# Editing a minibinder against a thioesterase domain-containing protein

The target is a thioesterase domain-containing protein from Pseudomonadota.

Target sequence: MKFADLLTSCRASGDLGPMVQSIPYANFLDLRIDIKGDEFTCILPFEKKLIGNPVLPALHGGATGGFLECAGLFYLLWKMDTKTLPKTIDFNIDYLRTGQPRDTFANVVMVKLGRRVANLRIEAWQSSPDKPIALGHCNFMLDA

Starting binder sequence: GYFVMKALYIFDDGLFSLFLFVTGNEEKAKELAKEMLKEMKEFYEKLAKKAPKMSKEEKQKAQNKANQKFFTPRYVGEDN

The predicted pose of the binder on its target:
Amino acid sequence: MKFADLLTSCRASGDLGPMVQSIPYANFLDLRIDIKGDEFTCILPFEKKLIGNPVLPALHGGATGGFLECAGLFYLLWKMDTKTLPKTIDFNIDYLRTGQPRDTFANVVMVKLGRRVANLRIEAWQSSPDKPIALGHCNFMLDA
Amino acid sequence: GYFVMKALYIFDDGLFSLFLFVTGNEEKAKELAKEMLKEMKEFYEKLAKKAPKMSKEEKQKAQNKANQKFFTPRYVGEDN
């Protein structure tokens, strides 16, 4: 596993895409990262494999939940100068609305940055940021 | 320690990938994915028997409850 070398390369290029592809879970979700200045957006492109309830239809809740955690991790890899993958200390999710069969976007807010712990709020949404489908509240350890 | 957040997914390949990401252990990842799928299938089979009598709104509420039940952090115990 060449994580540190890959991270250095991604930071030099400004493109975290190769990092996403190197993590089997993030690669399975086909996650995309869109950075515009200081704006970080993580994207879960819709694919039929992400449907968990075919009757509604609705996105798999687990895909939404895992997307939230990945968004937090990639945000920290972009925002911080850590040398290792941040470790999840705790992660709480509120599922607010069923996800529809379309792209999902996540925005990350750094609520508090301690010496070795980052507290994040992550909002997943589809049609409007004002109507999120899920919220993540979490702490990550940054100790490298 | 750390909770394994990754018991969140219903997809066979996705659950395996998720548990492998978290545990770093292929055998453990397969076991967790299999257990999760069994619990979810039992839950959804019971819900499916009720579904013909449910409105779309009731189905959406039930789906959100299922999400909150199955797709939240679980303590795996391996990384205490």
């Amino acid at each position: 596993m060449k994580f540190a070398d890959l991270l250095t390369s991604c930071r030099a290029s400004g493109d975290l895409g190769p990092m996403v592809q190197s993590i089997p879970y993030a690669n399975f979700l086909d996650l995309r990262i869109d950075i515009k200045g200081d704006e970080f957006t993580c994207i879960l492109p819709f694919e039929k494999k992400l449907i968990g309830n075919p009757v509604l239809p609705a996105l798999h809740g687990g895909a939404t939940g895992g997307f939230l955690e990945c968004a937090g991790l990639f945000y920290l890899l972009w925002k911080m100068d850590t040398k290792t993958l941040p470790k999840t200390i705790d992660f709480n999710i509120d599922y607010l609305r069923t996800g529809q069969p379309r792209d999902t976007f996540a925005n990350v807010v750094m609520v508090k940055l301690g010496r070795r712990v980052a507290n994040l709020r992550i909002e997943a949404w589809q049609s409007s940021p004002d109507k999120p489908i899920a919220l993540g509240h979490c702490n990550f350890m940054l100790d490298a | 320690g750390y909770f394994v957040m990754k018991a969140l997914y219903i997809f066979d390949d996705g659950l395996f990938s998720l548990f492998l990401f978290v545990t770093g252990n292929e055998e453990k990842a397969k076991e967790l994915a299999k257990e999760m799928l069994k619990e979810m299938k039992e839950f959804y089979e019971k819900l499916a028997k009720k579904a013909p009598k449910m409105s779309k709104e009731e189905k959406q509420k039930a789906q959100n409850k299922a999400n909150q039940k199955f797709f939240t952090p679980r303590y795996v115990g391996e990384d205490n």

All structures and changes in binding described here are computational predictions, not experimental observations.

Round 1. L8P + L18A leaves predicted affinity about level with that of the starting binder, which remains the template, the best design so far. In the binder's first strand, L8 rests against target G65, whereas proline only grazes target G62. In the second strand, alanine gives up the contact that L18 makes with target Y25. Neither leucine seems to contribute much in this pose.

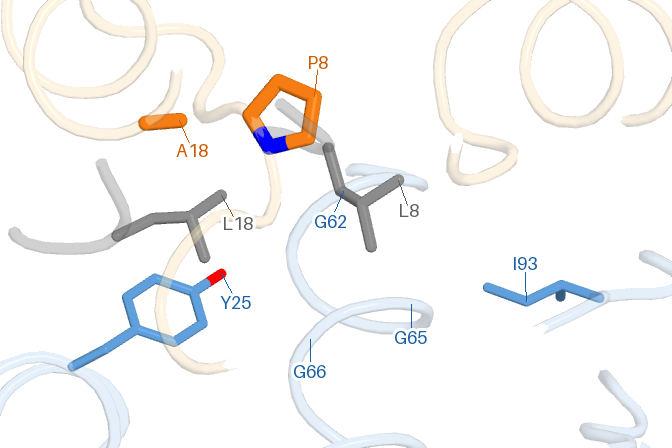
L8P + L18A near target Y25, G62 and G65, with old side chains in gray, new ones in orange and target residues in blue. These views use one predicted model apiece and draw its polar contacts as dashes; a bond that most other predictions lack is treated as absent in the text.

Round 2. With Q60->Y + Q68->F, the binder is predicted to bind worse. Both positions lie in its second helix, where Q60 touches target L56 and T98, and Q68 hydrogen-bonds to the backbone of target I93 and Y95. Phenylalanine cannot make those side-chain bonds, which is a plausible cause. However, the variant cannot be placed reliably on the target, and either edit could be responsible.

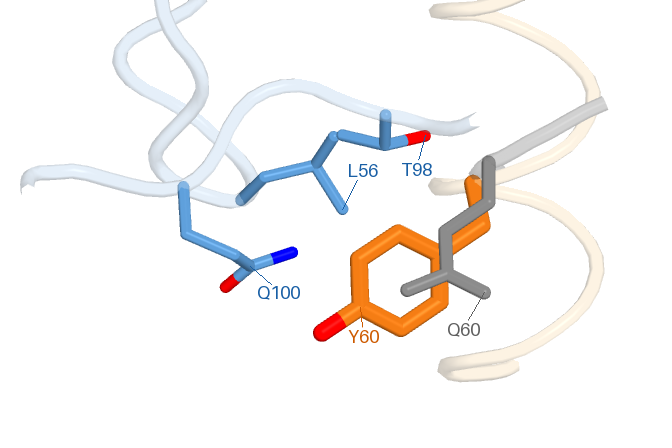
Q60->Y beside target L56, T98 and Q100.

Round 3. L8->A makes no appreciable difference to predicted affinity and is not kept. Like proline before it, alanine trades the leucine's contact with target G65 for a glancing one with G62. This supports the inference that the starting pose has little need for a large side chain here.

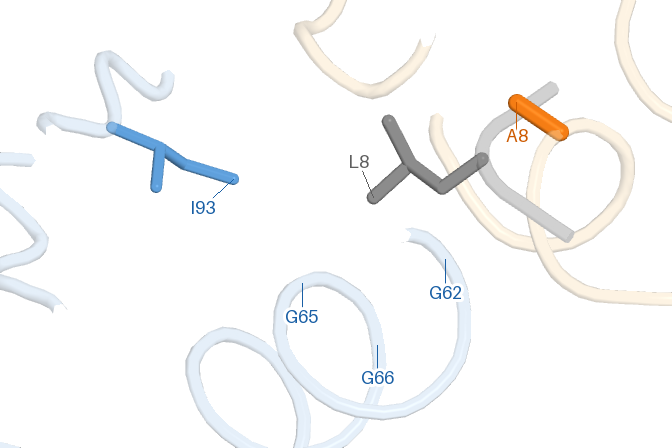
L8->A with target G62, G65, G66 and I93.

Round 4. F21->G is computed to be roughly neutral, so the template stands. Removing the ring from the second strand ends its contact with target L85, and binder Q60 also parts from target L56. A hydrophobic contact can evidently appear in a model without being important to it.

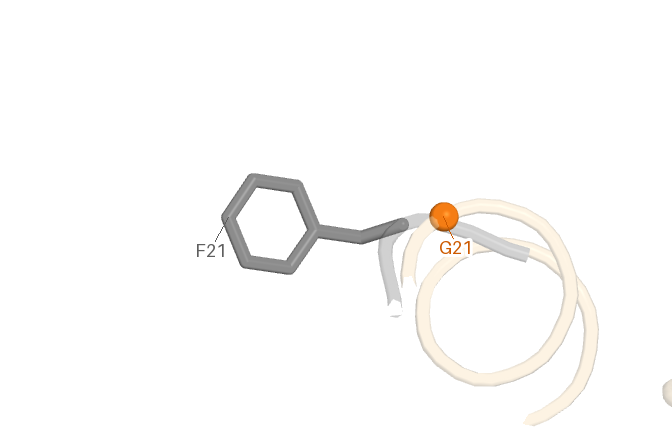
F21->G, with the old binder laid onto the new pose and no target residue near enough to draw.

Round 5. After N64->T, the binder is predicted to bind about as well as the template, which keeps its asparagine. N64, in the second helix, hydrogen-bonds to the backbone of target L96 and T98 and leans on R97. Threonine bonds to both the backbone and side chain of target T98 and lies against Y95 and L96. One small polar residue appears able to stand in for another.

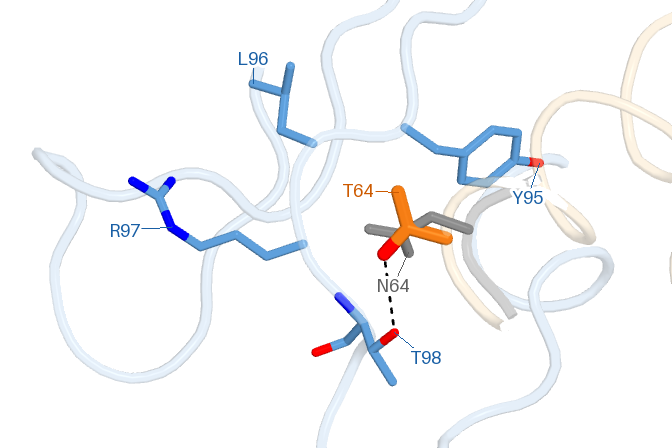
N64->T alongside target Y95, L96, R97 and T98.

Round 6. Predicted affinity decreases with G14->L + Q68->L. Binder G14, in the second strand, has no lasting contact with the target, while Q68 bonds to the backbone of target I93 and Y95. The variant's pose is uncertain. Losing the glutamine amide again accompanies a decline, but replacing a flexible glycine could also strain the binder's fold.

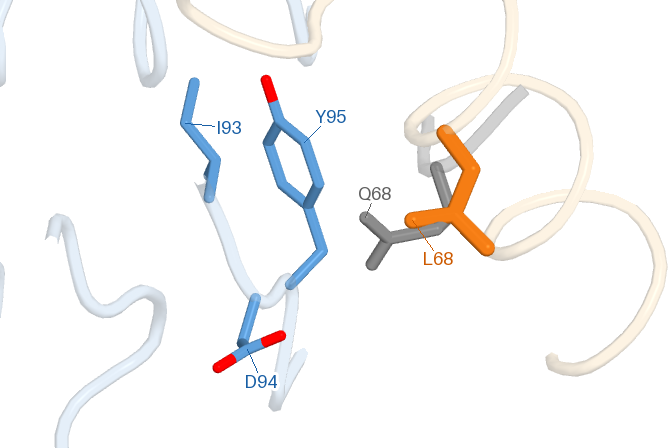
Q68->L near target I93, D94 and Y95, with the variant laid onto the template's pose.

Round 7. F71->V makes the design less likely to bind, by the model. From a binder loop, F71 nestles against target H60, G61, G62 and Y95, and its backbone hydrogen-bonds to Y95. Glycines leave the target's backbone exposed, a surface that suits a flat ring. Valine is probably too short to cover it, although the model settles on no dependable pose for this variant.

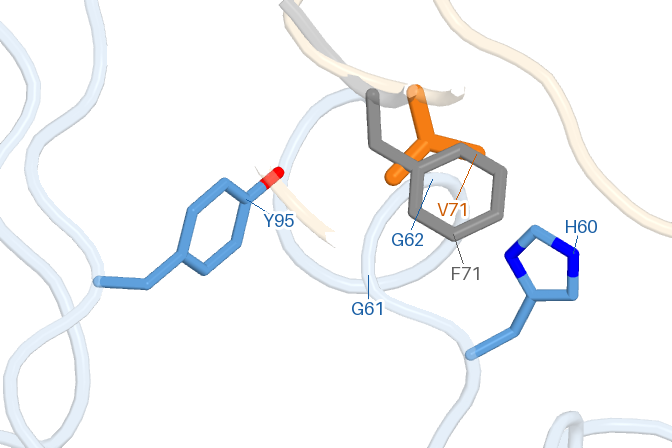
F71->V with target H60, G61, G62 and Y95.

Round 8. The pair I10->M + N64->Q is computed to be unfavorable. In the template, I10 of the first strand touches target H60, and binder N64 bonds to the backbone of target L96 and T98. Glutamine's extra length may misplace the amide, or flexible methionine may fit less well than isoleucine. With no trustworthy pose and no separate trial of either edit, the cause stays open.

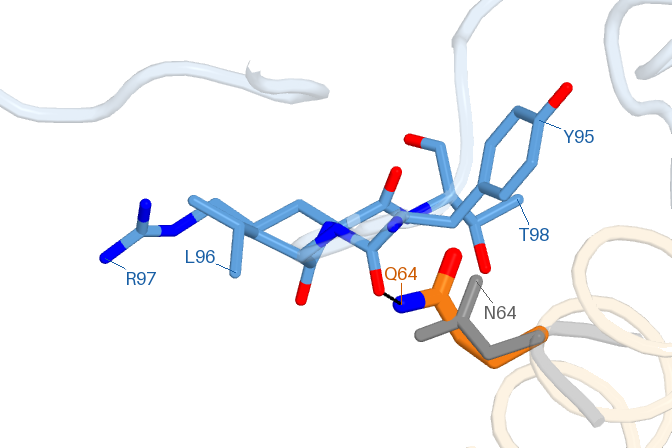
N64->Q beside target Y95, L96, R97 and T98.

Round 9. L20->F + L47->F increases predicted affinity greatly, and the variant becomes the template. L47, in the first helix, makes no sustained target contact, but F47 reaches N53 and V55 in a target loop. Position 20, in the second strand, has no regular partner before or after. The pose shifts, bringing binder L15 and F16 onto target H60 and binder M5 onto target D90, while some second-helix contacts lapse. The new packing by F47 is an appealing explanation, but F20 might contribute by reshaping the binder.

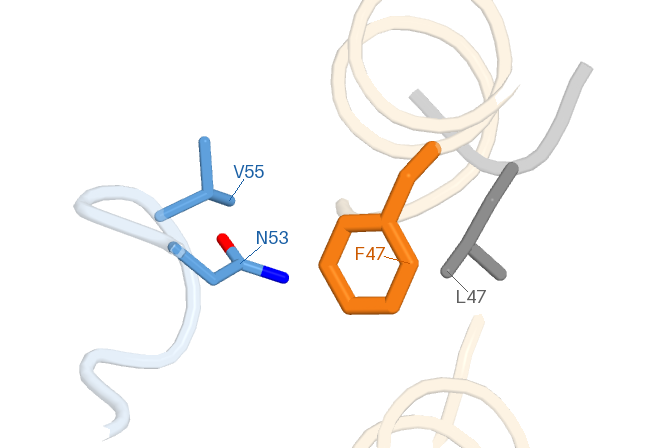
L47->F near target N53 and V55, with the old binder laid onto the new pose.

Round 10. Predicted affinity is far lower with M5->V + K6->R, both in the first strand. Valine loses the methionine's contacts with target I89 and D90. Arginine forms a salt bridge with target E69, which K6 does not engage in this template. The pose moves again, and binder L15 leaves target H60. A new salt bridge thus guarantees no gain, and here the lost packing or altered pose may outweigh it.

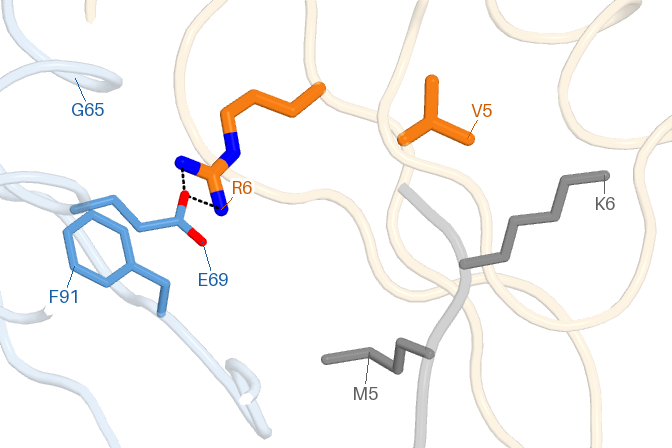
M5->V + K6->R near target G65, E69 and F91, with the old binder laid onto the new pose.

Round 11. With M40->E, the binder is predicted to bind far better, and the edit joins F20 and F47 in the template. M40, in the first helix, has no stable target contact, whereas glutamate hydrogen-bonds to target H60. A carboxylate is a good acceptor for a histidine ring's NH. The binder also resettles, with its F3 now meeting target K87, I89 and M141, while its M5 and Y75 leave target D90 and its L15 leaves target H60. The gain probably reflects both the new bond and the new pose.

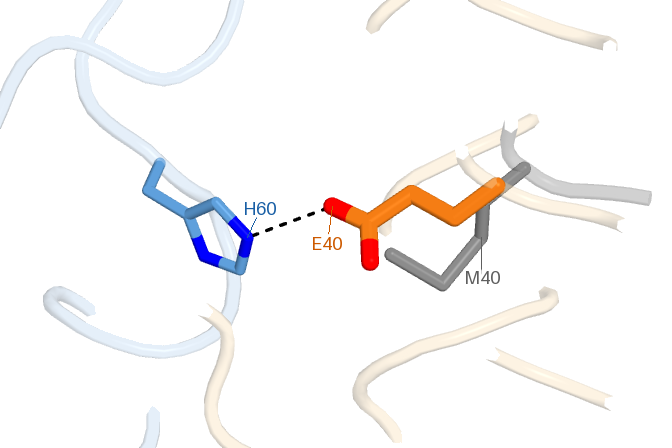
M40->E and target H60.

Round 12. Y2->I + Y44->F lowers predicted affinity relative to this new template. Near the binder's N terminus, position 2 only brushes target I89 with either residue. In the first helix, Y44 lies against target G52 and N53, but phenylalanine retains only N53. Binder V4 also loses target F91, and binder L8 loses target Y25. The Y44 hydroxyl may help seat the helix, though its effect is not isolated.

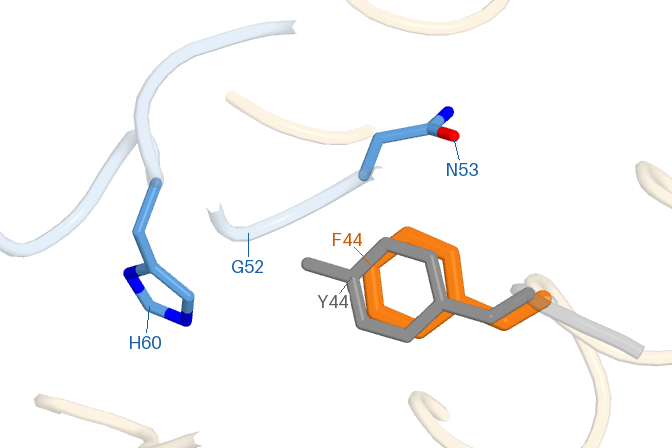
Y44->F with target G52, N53 and H60.

Round 13. K6->I is computed to be strongly unfavorable. In the current pose, K6 lies along target Y25 and forms a salt bridge with target E69. Isoleucine, shorter and uncharged, does neither. Binder M5 picks up target T88 and F91, but binder F3 comes away from target K87, I89 and M141. The lysine seems to help hold the first strand in place in this template.

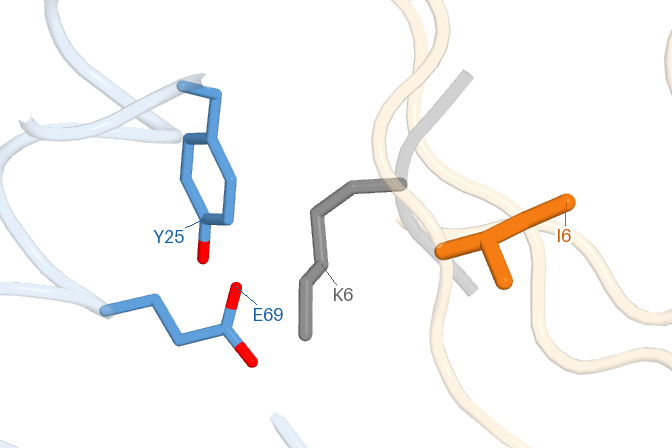
K6->I beside target Y25 and E69.

Round 14. F71->V, now made on the current template, decreases predicted affinity sharply. Valine still touches target G61, G62 and Y95, but loses the contact with H60 and the backbone hydrogen bond to Y95. Binder S17 also loses its bond to target H60. New contacts elsewhere, including a bond from the backbone of binder F16 to that histidine, apparently cannot make up for the missing ring.

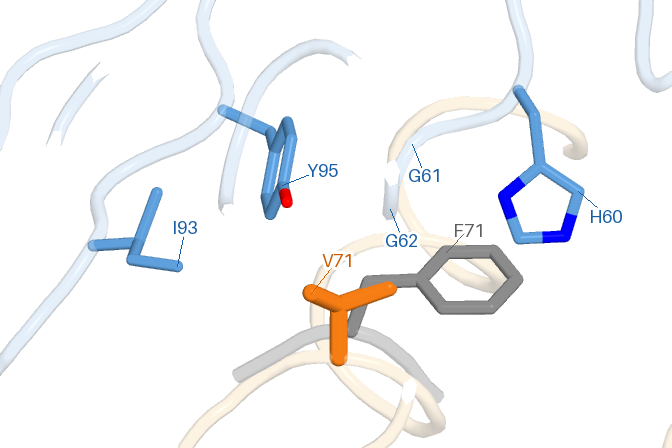
F71->V among target H60, G61, G62, I93 and Y95.

Round 15. By the model, V4->Y + Q63->W leaves the design much less likely to bind. V4, in the first strand, makes a backbone-to-backbone hydrogen bond with target T88, which is lost although tyrosine touches target E69, T88 and F91. In the second helix, tryptophan gives up the Q63 hydrogen bond to target N53, spreads over G52, N53, L56 and A58, and bonds to the L59 backbone. Binder F3 again loses its contacts. Either bulky residue may gain local contact at the expense of the overall fit.

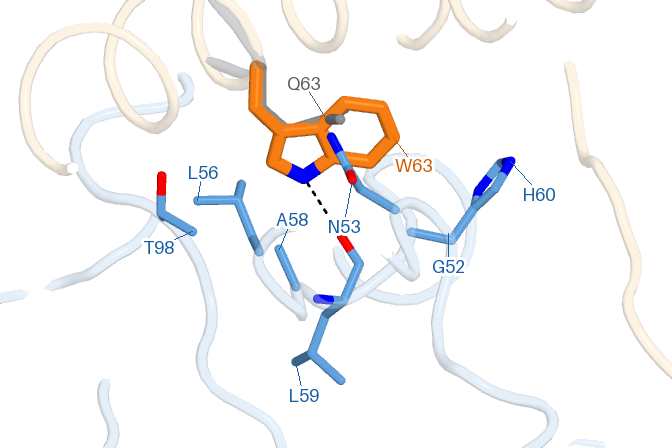
Q63->W with target G52, N53, L56, A58, L59 and T98.

Round 16. Predicted affinity is essentially unchanged by F71->Y, and the template retains phenylalanine. Tyrosine preserves the ring's contacts with target H60, G61, G62 and Y95, along with the backbone bond to Y95. It adds a hydrogen bond to target H60 as binder S17 loses its own, so the exchange may simply cancel out.

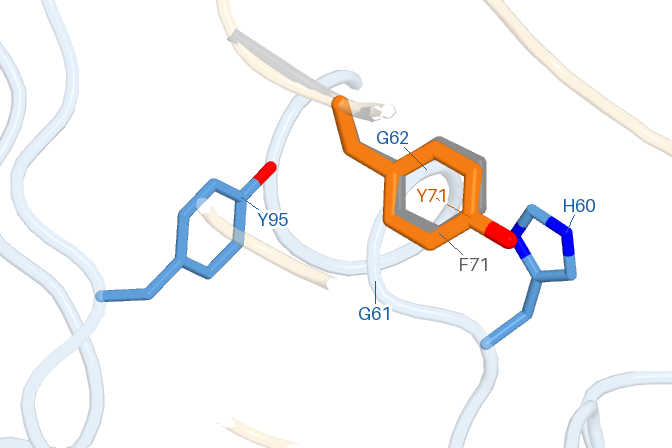
F71->Y against target H60, G61, G62 and Y95.

Round 17. The F71->S variant is predicted to bind far worse. Serine stays in touch with target G61 and Y95, keeps the backbone bond to Y95 and adds a bond to the G62 backbone. It no longer reaches target H60, however, and binder F3 separates from target K87, I89 and M141. Taken with valine and tyrosine, this suggests that position 71 needs a broad aromatic surface more than another hydrogen bond.

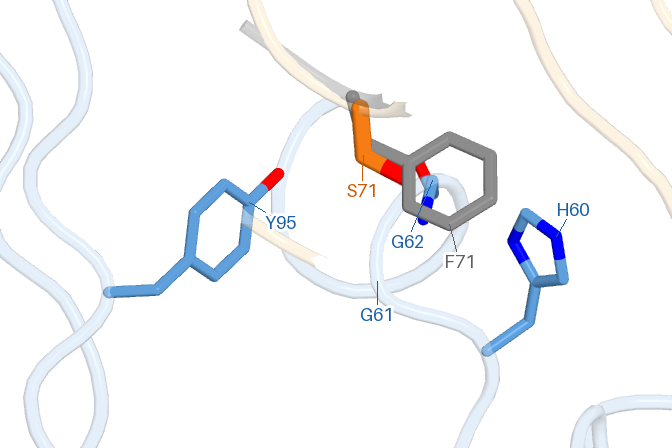
F71->S near target H60, G61, G62 and Y95.

The best design is the template from round 11, which carries L20->F + M40->E + L47->F and has far higher predicted affinity than the starting binder.

Final binder sequence: GYFVMKALYIFDDGLFSLFFFVTGNEEKAKELAKEMLKEEKEFYEKFAKKAPKMSKEEKQKAQNKANQKFFTPRYVGEDN

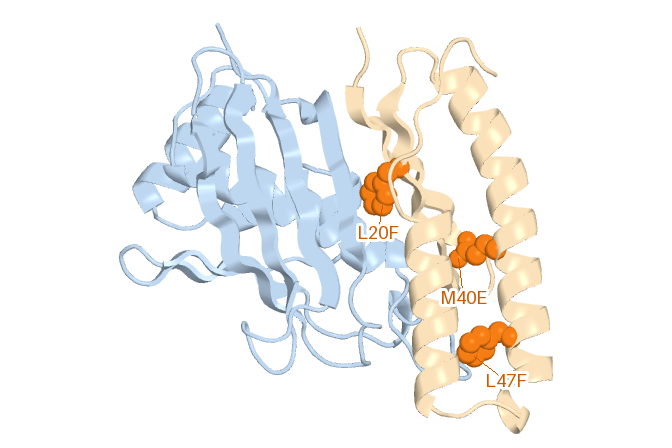
The whole final complex, with the target in pale blue, the binder in pale orange and side chains that differ from the start as orange spheres.

The predictions favor a binder that surrounds target H60 and covers the glycine-rich surface next to it. The clearest preferences are glutamate at binder position 40, to hydrogen-bond with the histidine, and phenylalanine or tyrosine at 71, to span target H60, G61, G62 and Y95. Phenylalanines at binder positions 20 and 47 are favored as a pair. In the final pose, F20 covers target G62, G65, G66 and F91, while F47 meets target N53, V55 and L56.

In the binder's first strand, the model favors lysine at 6, opposite target E69, and a pose that seats F3 on target K87, I89 and M141. Evidence from paired edits, which is less certain, supports keeping binder V4 and Y44, as well as the glutamines at 63 and 68, which bond to target N53 and to the backbone of target I93 and Y95, respectively. Binder position 64 accepts asparagine or threonine, at least in the starting pose.

The predictions argue against small residues at binder position 71, isoleucine in place of the lysine at 6, and added bulk at 4 and 63 together. More tentatively, they discourage hydrophobic residues at 68. They also caution against gaining a hydrogen bond or salt bridge at the cost of packing elsewhere in the interface.